Single swaps in a minibinder against a DUF4252 protein

The target was a DUF4252 domain-containing protein from Bacteroidota, possibly one domain of the full protein. Its site combined a beta strand available for backbone pairing with a neighbouring patch of helices and loops.

Target sequence: MKTHIYLTLIYLNIFFNLNAQTGIAGNEQYNSYEQCIYIDNLAQKLTPDIFVSLYYSKLKTSDFKTSQVIDTIHQKREVHTYTKKAKDGYLFVNKSIMDKIRGLDYDLDKLKVSYVYNNKAVTTKEDVMRIIKLRKKHTQIFKILQDKQPGVITVYIFDK

Starting sequence of the 64-residue binder: GVIKLDHKELLELLKKYGGKPEFKSIPELLHVIFEYLKDKNPERIKIKVEEDDGKFKAEIYLKN

The binder's second strand lay alongside the target's, with binder residues 45, 47, 49 and 51 making backbone hydrogen bonds to target Thr72, Ile70, Gln68 and Thr66, respectively. Its second helix covered the adjacent surface, including target Gln21, Ala25 and Tyr30.

All structures and binding changes here were computed by a model, and none was measured. Each mutant carried one swap in the parent sequence, meaning the best design up to that point.

For the isoleucine 26 to valine mutant, predicted affinity fell relative to the parent sequence. Ile26, in the binder's second helix, had rested against target Gln68. Valine keeps the branched shape but is one carbon shorter, so lost reach was a plausible cause, although the mutant could not be placed reliably enough to check.

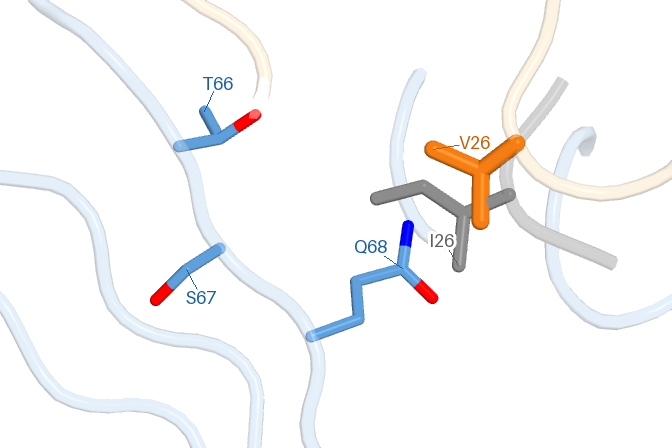
Isoleucine 26 to valine, with the old side chain in gray, the new one in orange, and target Thr66, Ser67 and Gln68 in blue. Only one of the repeated predictions is pictured each time, with dashes for its possible hydrogen bonds; some don't hold up in repeat predictions, and the text doesn't count them.

The computed binding call for lysine 46 to methionine was a large loss. On the binder's pairing strand, Lys46 had lain against target Val69. Methionine offers similar length without the charge, which suggested that a greasy chain alone was not enough here. No dependable bound structure emerged.

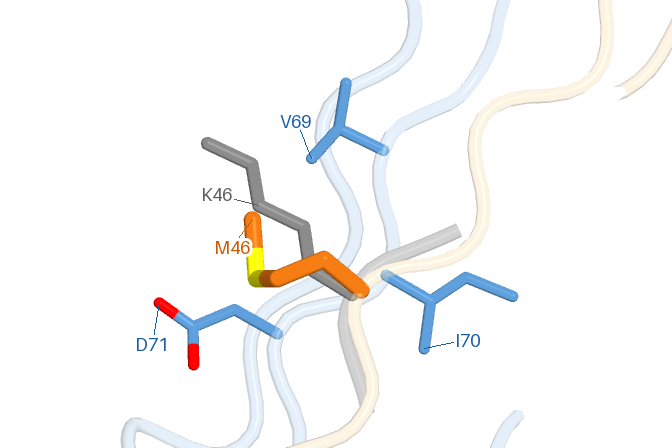
Lysine 46 to methionine beside target Val69, Ile70 and Asp71.

Relative to the parent sequence, valine 49 to isoleucine made the predicted interaction much weaker. Binder Val49 had paired with the backbone of target Gln68 in the middle of the strand. Isoleucine normally suits strands, so its extra carbon may have lacked room, but the mutant's position on the target was too uncertain to show a clash.

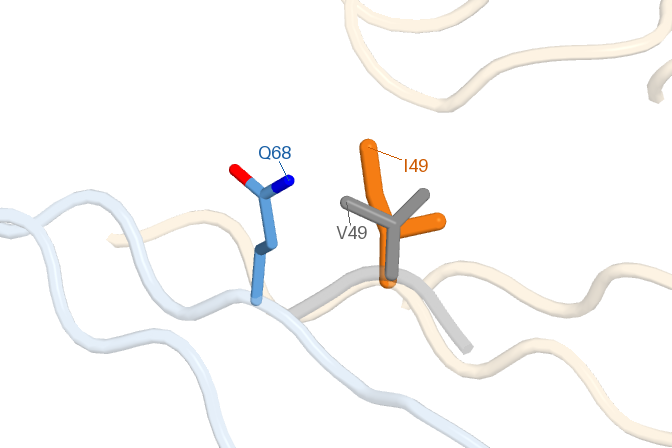
Valine 49 to isoleucine beside target Gln68.

As for isoleucine 45 to lysine, the binder ended up binding better in the model. This strand position kept its backbone hydrogen bonds with target Thr72, and the lysine now leaned on target Ile73. Binder Arg44 gave up its own contact with Ile73 and gained a backbone hydrogen bond to Thr72, while binder Leu30 reached target Gln68. Lysine may have suited this spot by laying its carbon chain on the isoleucine and leaving its charge in water. The swap was carried forward.

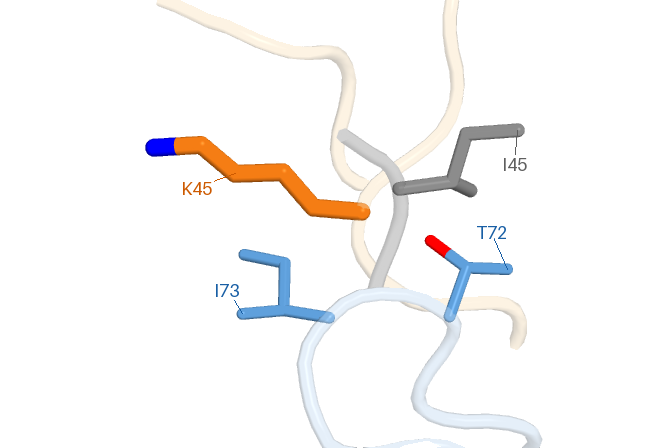
Isoleucine 45 to lysine with target Thr72 and Ile73.

It seemed that lysine 48 to asparagine left predicted affinity far lower than in the new parent sequence. Binder Lys48 had reached from the strand to target Val69. Asparagine is shorter and less inclined to form strands, and either property could have mattered; the model settled on no clear complex.

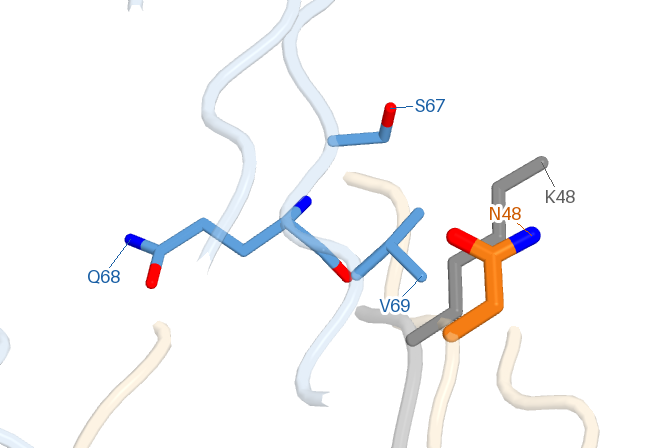
Lysine 48 to asparagine near target Ser67, Gln68 and Val69.

For the valine 49 to threonine mutant, modelled affinity fell steeply. The binder could no longer be placed with confidence, leaving its pairing with target Gln68 in doubt. Threonine nearly matches valine in shape but replaces a methyl with a hydroxyl. Together with the isoleucine result, this pointed to a position sensitive to both size and polarity.

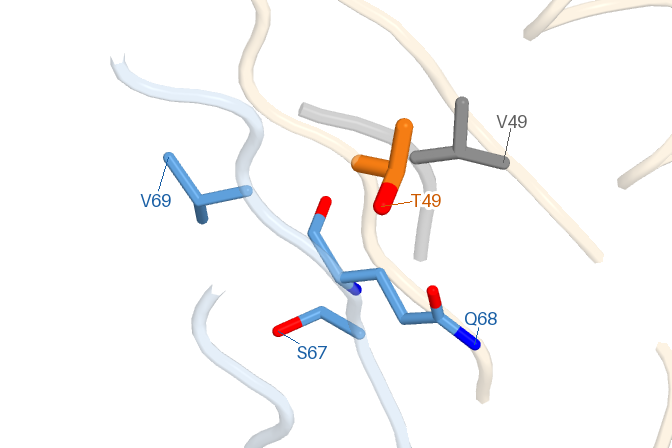
Valine 49 to threonine, with the mutant laid onto the parent's pose beside target Ser67, Gln68 and Val69.

The binding prediction for lysine 48 to arginine was a heavy loss. Arginine preserved the positive charge, yet gave no trustworthy structure in which to look for the old contact with target Val69. Charge alone was apparently insufficient, and the broad guanidinium group may have fitted less well than lysine's slim tip.

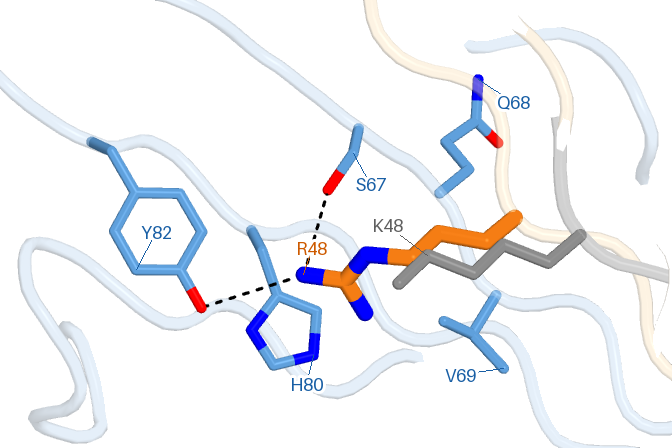
Lysine 48 to arginine with target Ser67, Gln68, Val69, His80 and Tyr82.

Compared with the parent sequence, isoleucine 26 to proline made the computed interaction far weaker. In this parent, binder Ile26 lay across target Thr66, Ser67 and Gln68. Proline has less reach and would restrict the backbone right beside binder Pro27, perhaps distorting the helix. The mutant's binding geometry remained unresolved.

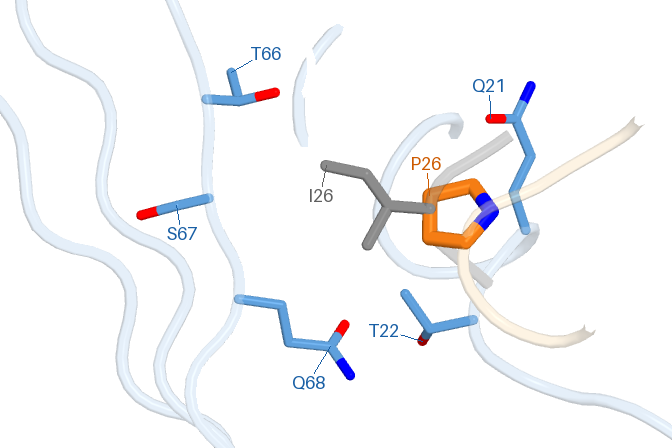
Isoleucine 26 to proline among target Gln21, Thr22, Thr66, Ser67 and Gln68.

With histidine 31 to methionine, the binder was predicted to bind much worse. His31, on the binder's second helix, had sat against the target loop at Ala25 and Gly26. Such small residues leave backbone accessible, which may favor a polar ring over a flexible, nonpolar chain, though there was no reliable complex to confirm it.

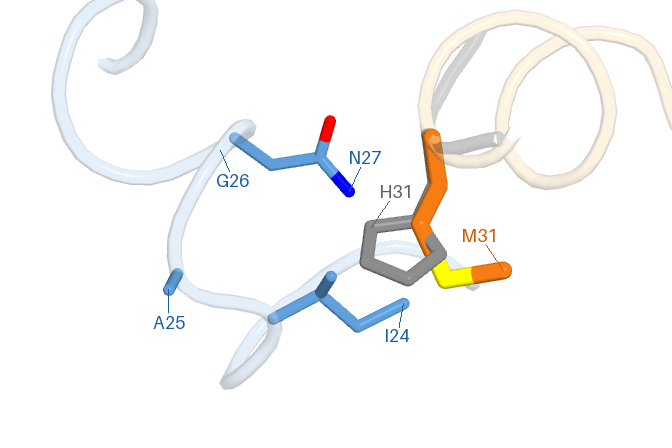
Histidine 31 to methionine beside target Ile24, Ala25, Gly26 and Asn27.

Lysine 48 to tyrosine appeared to leave computed affinity lower. The ring kept the contact with target Val69 and added target Ser67, but the binder shifted and its Ile26 lost touch with that serine. Accommodating the ring may have cost more than it gave. Lysine thus outranked all three replacements at this position.

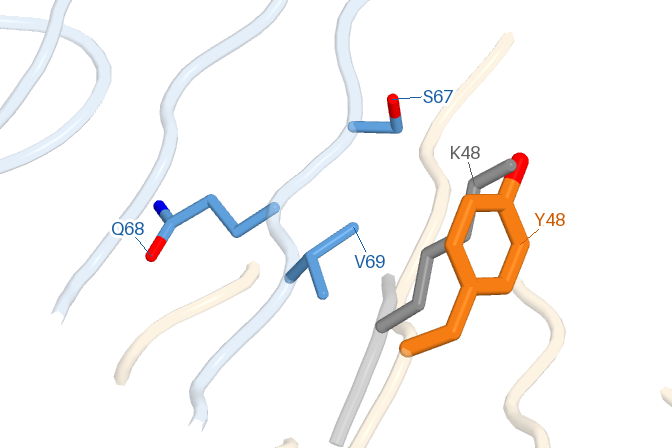
Lysine 48 to tyrosine with target Ser67, Gln68 and Val69.

For the histidine 31 to glutamate mutant, expected affinity dropped. Where histidine had met target Ala25 and Gly26, glutamate found no lasting partner. The helix also lost the contacts of binder Ile26 with target Ser67 and binder Leu30 with target Gln68. As with methionine, a flexible chain seemed a poor substitute for the ring.

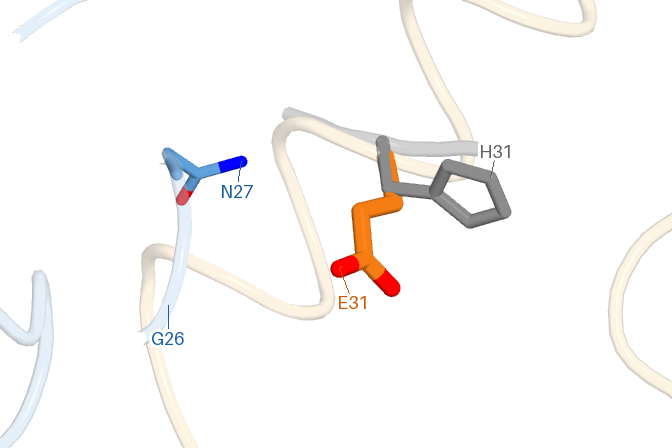
Histidine 31 to glutamate near target Gly26 and Asn27, with the old binder laid onto the new pose.

The modelled binding call for arginine 44 to tyrosine was a large gain. Sitting in the loop just before the binder's pairing strand, the residue kept its backbone hydrogen bond to target Thr72 and now also pressed against that threonine. Binder Val49 picked up packing with target Gln68 as binder Leu30 lost it. A flat, fairly rigid ring probably covered this end of the site better than the mobile arginine. Tyr44 joined Lys45 in the parent sequence.

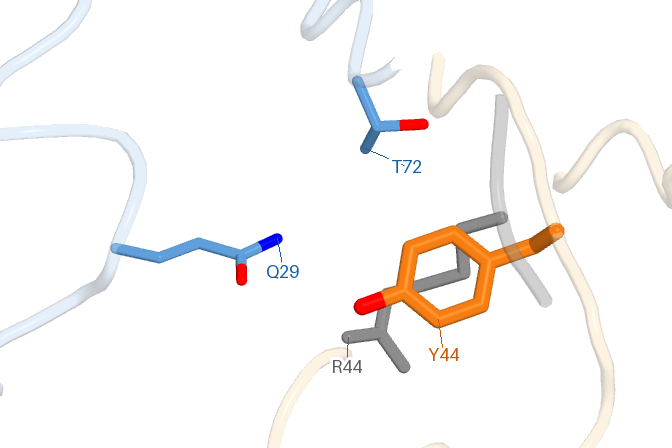
Arginine 44 to tyrosine with target Gln29 and Thr72.

Relative to that parent sequence, glutamate 51 to isoleucine made the predicted interaction much weaker. The strand's backbone bond to target Thr66 survived, but the binder moved, and its Ile26 came away from target Thr66, Ser67 and Gln68. The cost of this strand swap therefore seemed to fall on the helix.

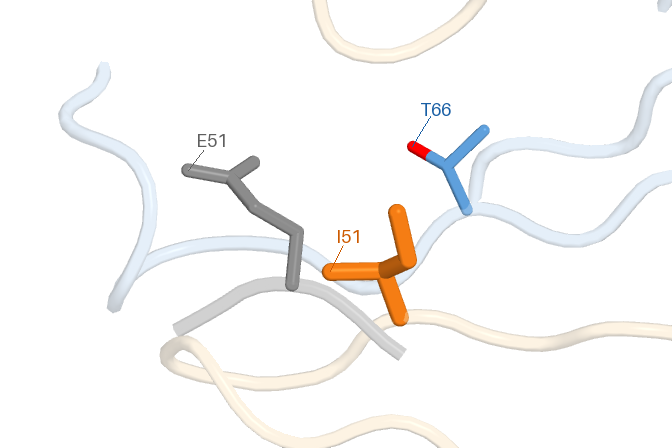
Glutamate 51 to isoleucine at target Thr66, with the old binder laid onto the new pose.

As for aspartate 52 to tryptophan, the binder ended up binding far worse in the calculation. At the end of the paired stretch, binder Asp52 had touched target Lys65 and formed a salt bridge with target Lys84. Tryptophan contacted both lysines and target Phe64 but could not supply the bridge, and binder Ile26 lost target Ser67. Between two positive side chains, negative charge was probably worth more than added surface.

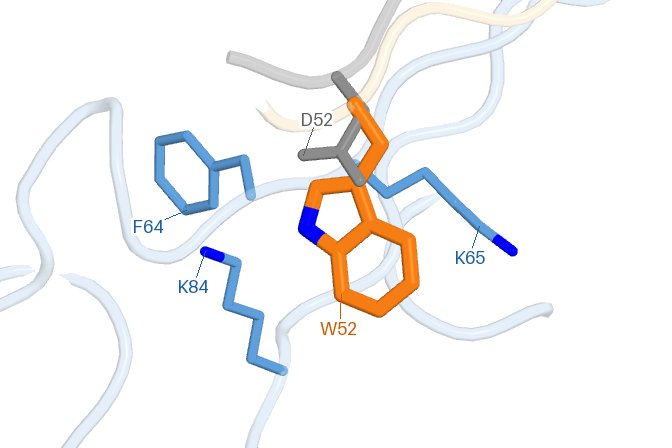
Aspartate 52 to tryptophan with target Phe64, Lys65 and Lys84.

It seemed that isoleucine 47 to valine left predicted affinity higher. The strand's backbone pairing with target Ile70 was unchanged. Elsewhere, binder Pro27 gained a contact with target Gly23, and binder Tyr44 lost its backbone hydrogen bond to target Thr72. The smaller side chain may have let the helix settle differently, but the contacts did not clearly explain the gain. Val47 was kept in the parent sequence.

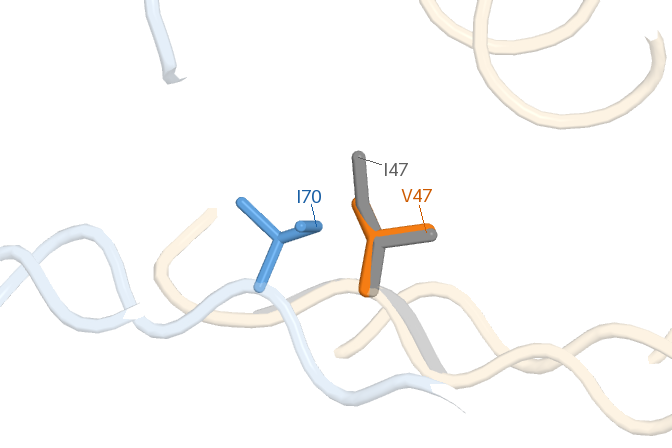
Isoleucine 47 to valine beside target Ile70.

For the leucine 29 to alanine mutant, computed affinity stayed about level. Neither side chain at this helix position had a consistent target contact. Binder Phe34 and Tyr44 lost their contacts with target Gln29, binder Val49 lost its packing with target Gln68, and binder Glu35 came near the like-charged target Glu28. These changes had little apparent net cost, and the leucine was retained.

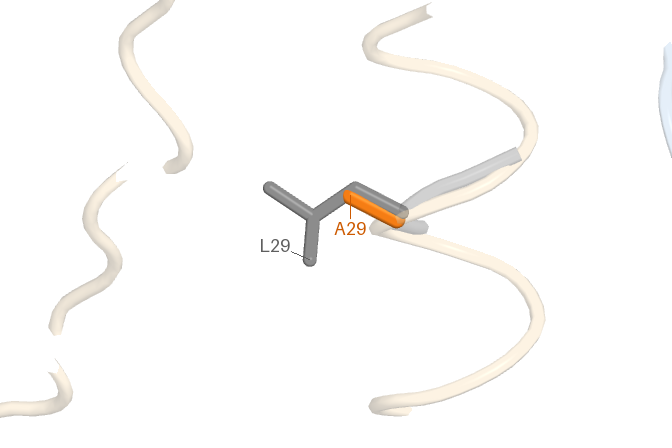
Leucine 29 to alanine, with no target residue close enough to draw.

The binding prediction for phenylalanine 34 to isoleucine was a loss. From the binder's helix, the ring had spanned target Gln29, Tyr30 and Ile70, whereas isoleucine reached only Tyr30. Binder Leu30 also lost that tyrosine, and binder His31 left target Glu28. New hydrogen bonds, from His31 to the backbone of target Gly26 and from binder Tyr44 to target Tyr30 and Thr72, apparently did not make up for the ring's breadth.

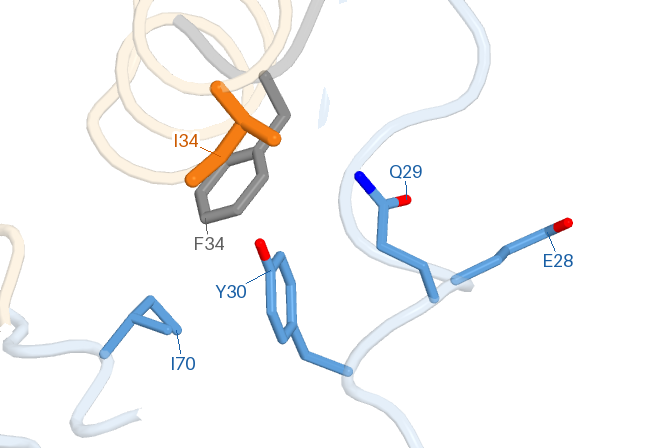
Phenylalanine 34 to isoleucine with target Glu28, Gln29, Tyr30 and Ile70.

Against the parent sequence, leucine 30 to phenylalanine made the modelled interaction weaker. Binder Leu30 had nestled against target Tyr30 and Ile70. The ring kept Ile70 but met target Asn27 and Gln68 in place of the tyrosine. Along the helix, binder Ile26 lost target Thr66, binder Pro27 lost target Gly23, and binder His31 traded its hydrogen bond with target Glu28 for contact with Gly26. The added bulk probably unsettled its neighbours.

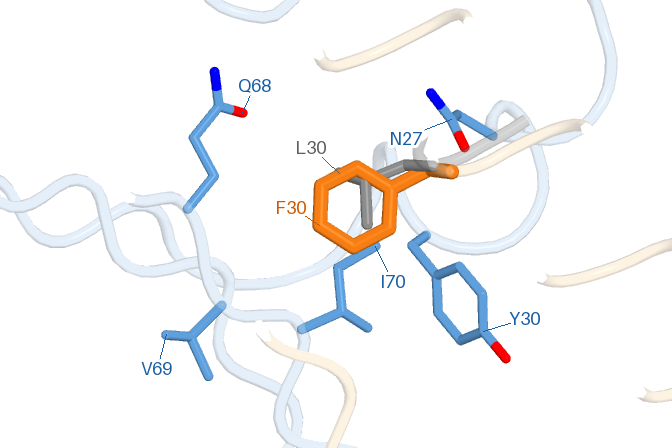
Leucine 30 to phenylalanine among target Asn27, Tyr30, Gln68, Val69 and Ile70.

With proline 42 to isoleucine, the binder was predicted to bind about as well as before. Neither residue engaged the target steadily from this loop. Some contacts appeared elsewhere, such as binder Lys46 with target Asp71, while others vanished, such as binder Leu30 with target Tyr30. The changes may have offset one another, and the swap was not adopted.

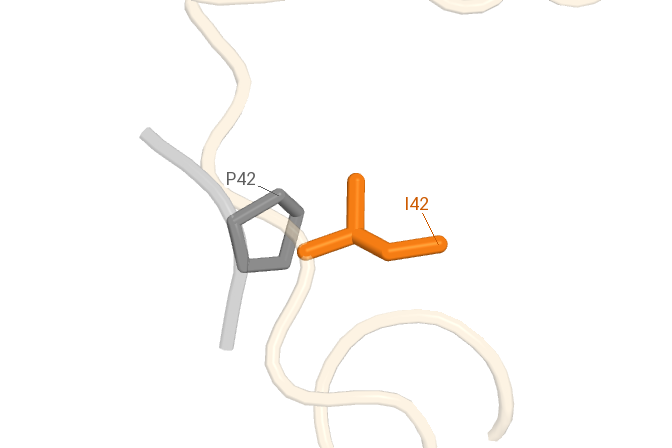
Proline 42 to isoleucine, with no target residue near enough to show.

The best design overall combined isoleucine 45 to lysine, arginine 44 to tyrosine and isoleucine 47 to valine. Its predicted binding was far better than that of the start, and its interface was modelled with confidence.

Final sequence: GVIKLDHKELLELLKKYGGKPEFKSIPELLHVIFEYLKDKNPEYKKVKVEEDDGKFKAEIYLKN

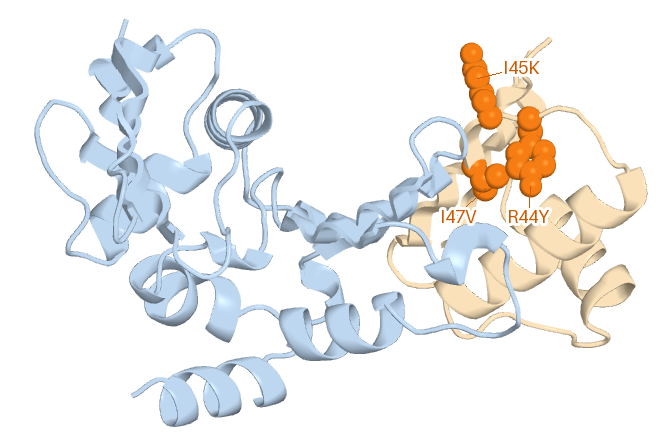
The whole final complex, with the target in pale blue, the binder in pale orange, and the changed binder side chains Tyr44, Lys45 and Val47 as orange spheres.

For this target, the predictions favored a binder strand paired with the backbone of target Thr66, Gln68, Ile70 and Thr72, with side chains that mattered even where the main contact was through backbone. They preferred valine at binder positions 47 and 49, lysine at 45 against target Ile73, and lysines at 46 and 48 around target Val69. At one end, binder Tyr44 covered target Thr72 and hydrogen-bonded to target Gln29. At the other, the favored design stayed acidic, keeping binder Glu51 and the salt bridges from binder Glu50 and Asp52 to target Lys65 and Lys84, although Glu50 was never varied.

On the binder's helix, the predictions favored closely sized hydrophobic residues: isoleucine at 26 against the target strand, and leucine at 30 with phenylalanine at 34 over target Tyr30 and Ile70. Histidine was preferred at binder position 31, where it finally bonded to target Glu28. Binder positions 29 and 42 each tolerated the one swap tried. The predictions argued against shrinking binder residues 26 or 34, enlarging 30 or 49, making 49 polar, replacing His31, Lys46 or Lys48, or exchanging the acids at 51 and 52 for hydrophobic side chains.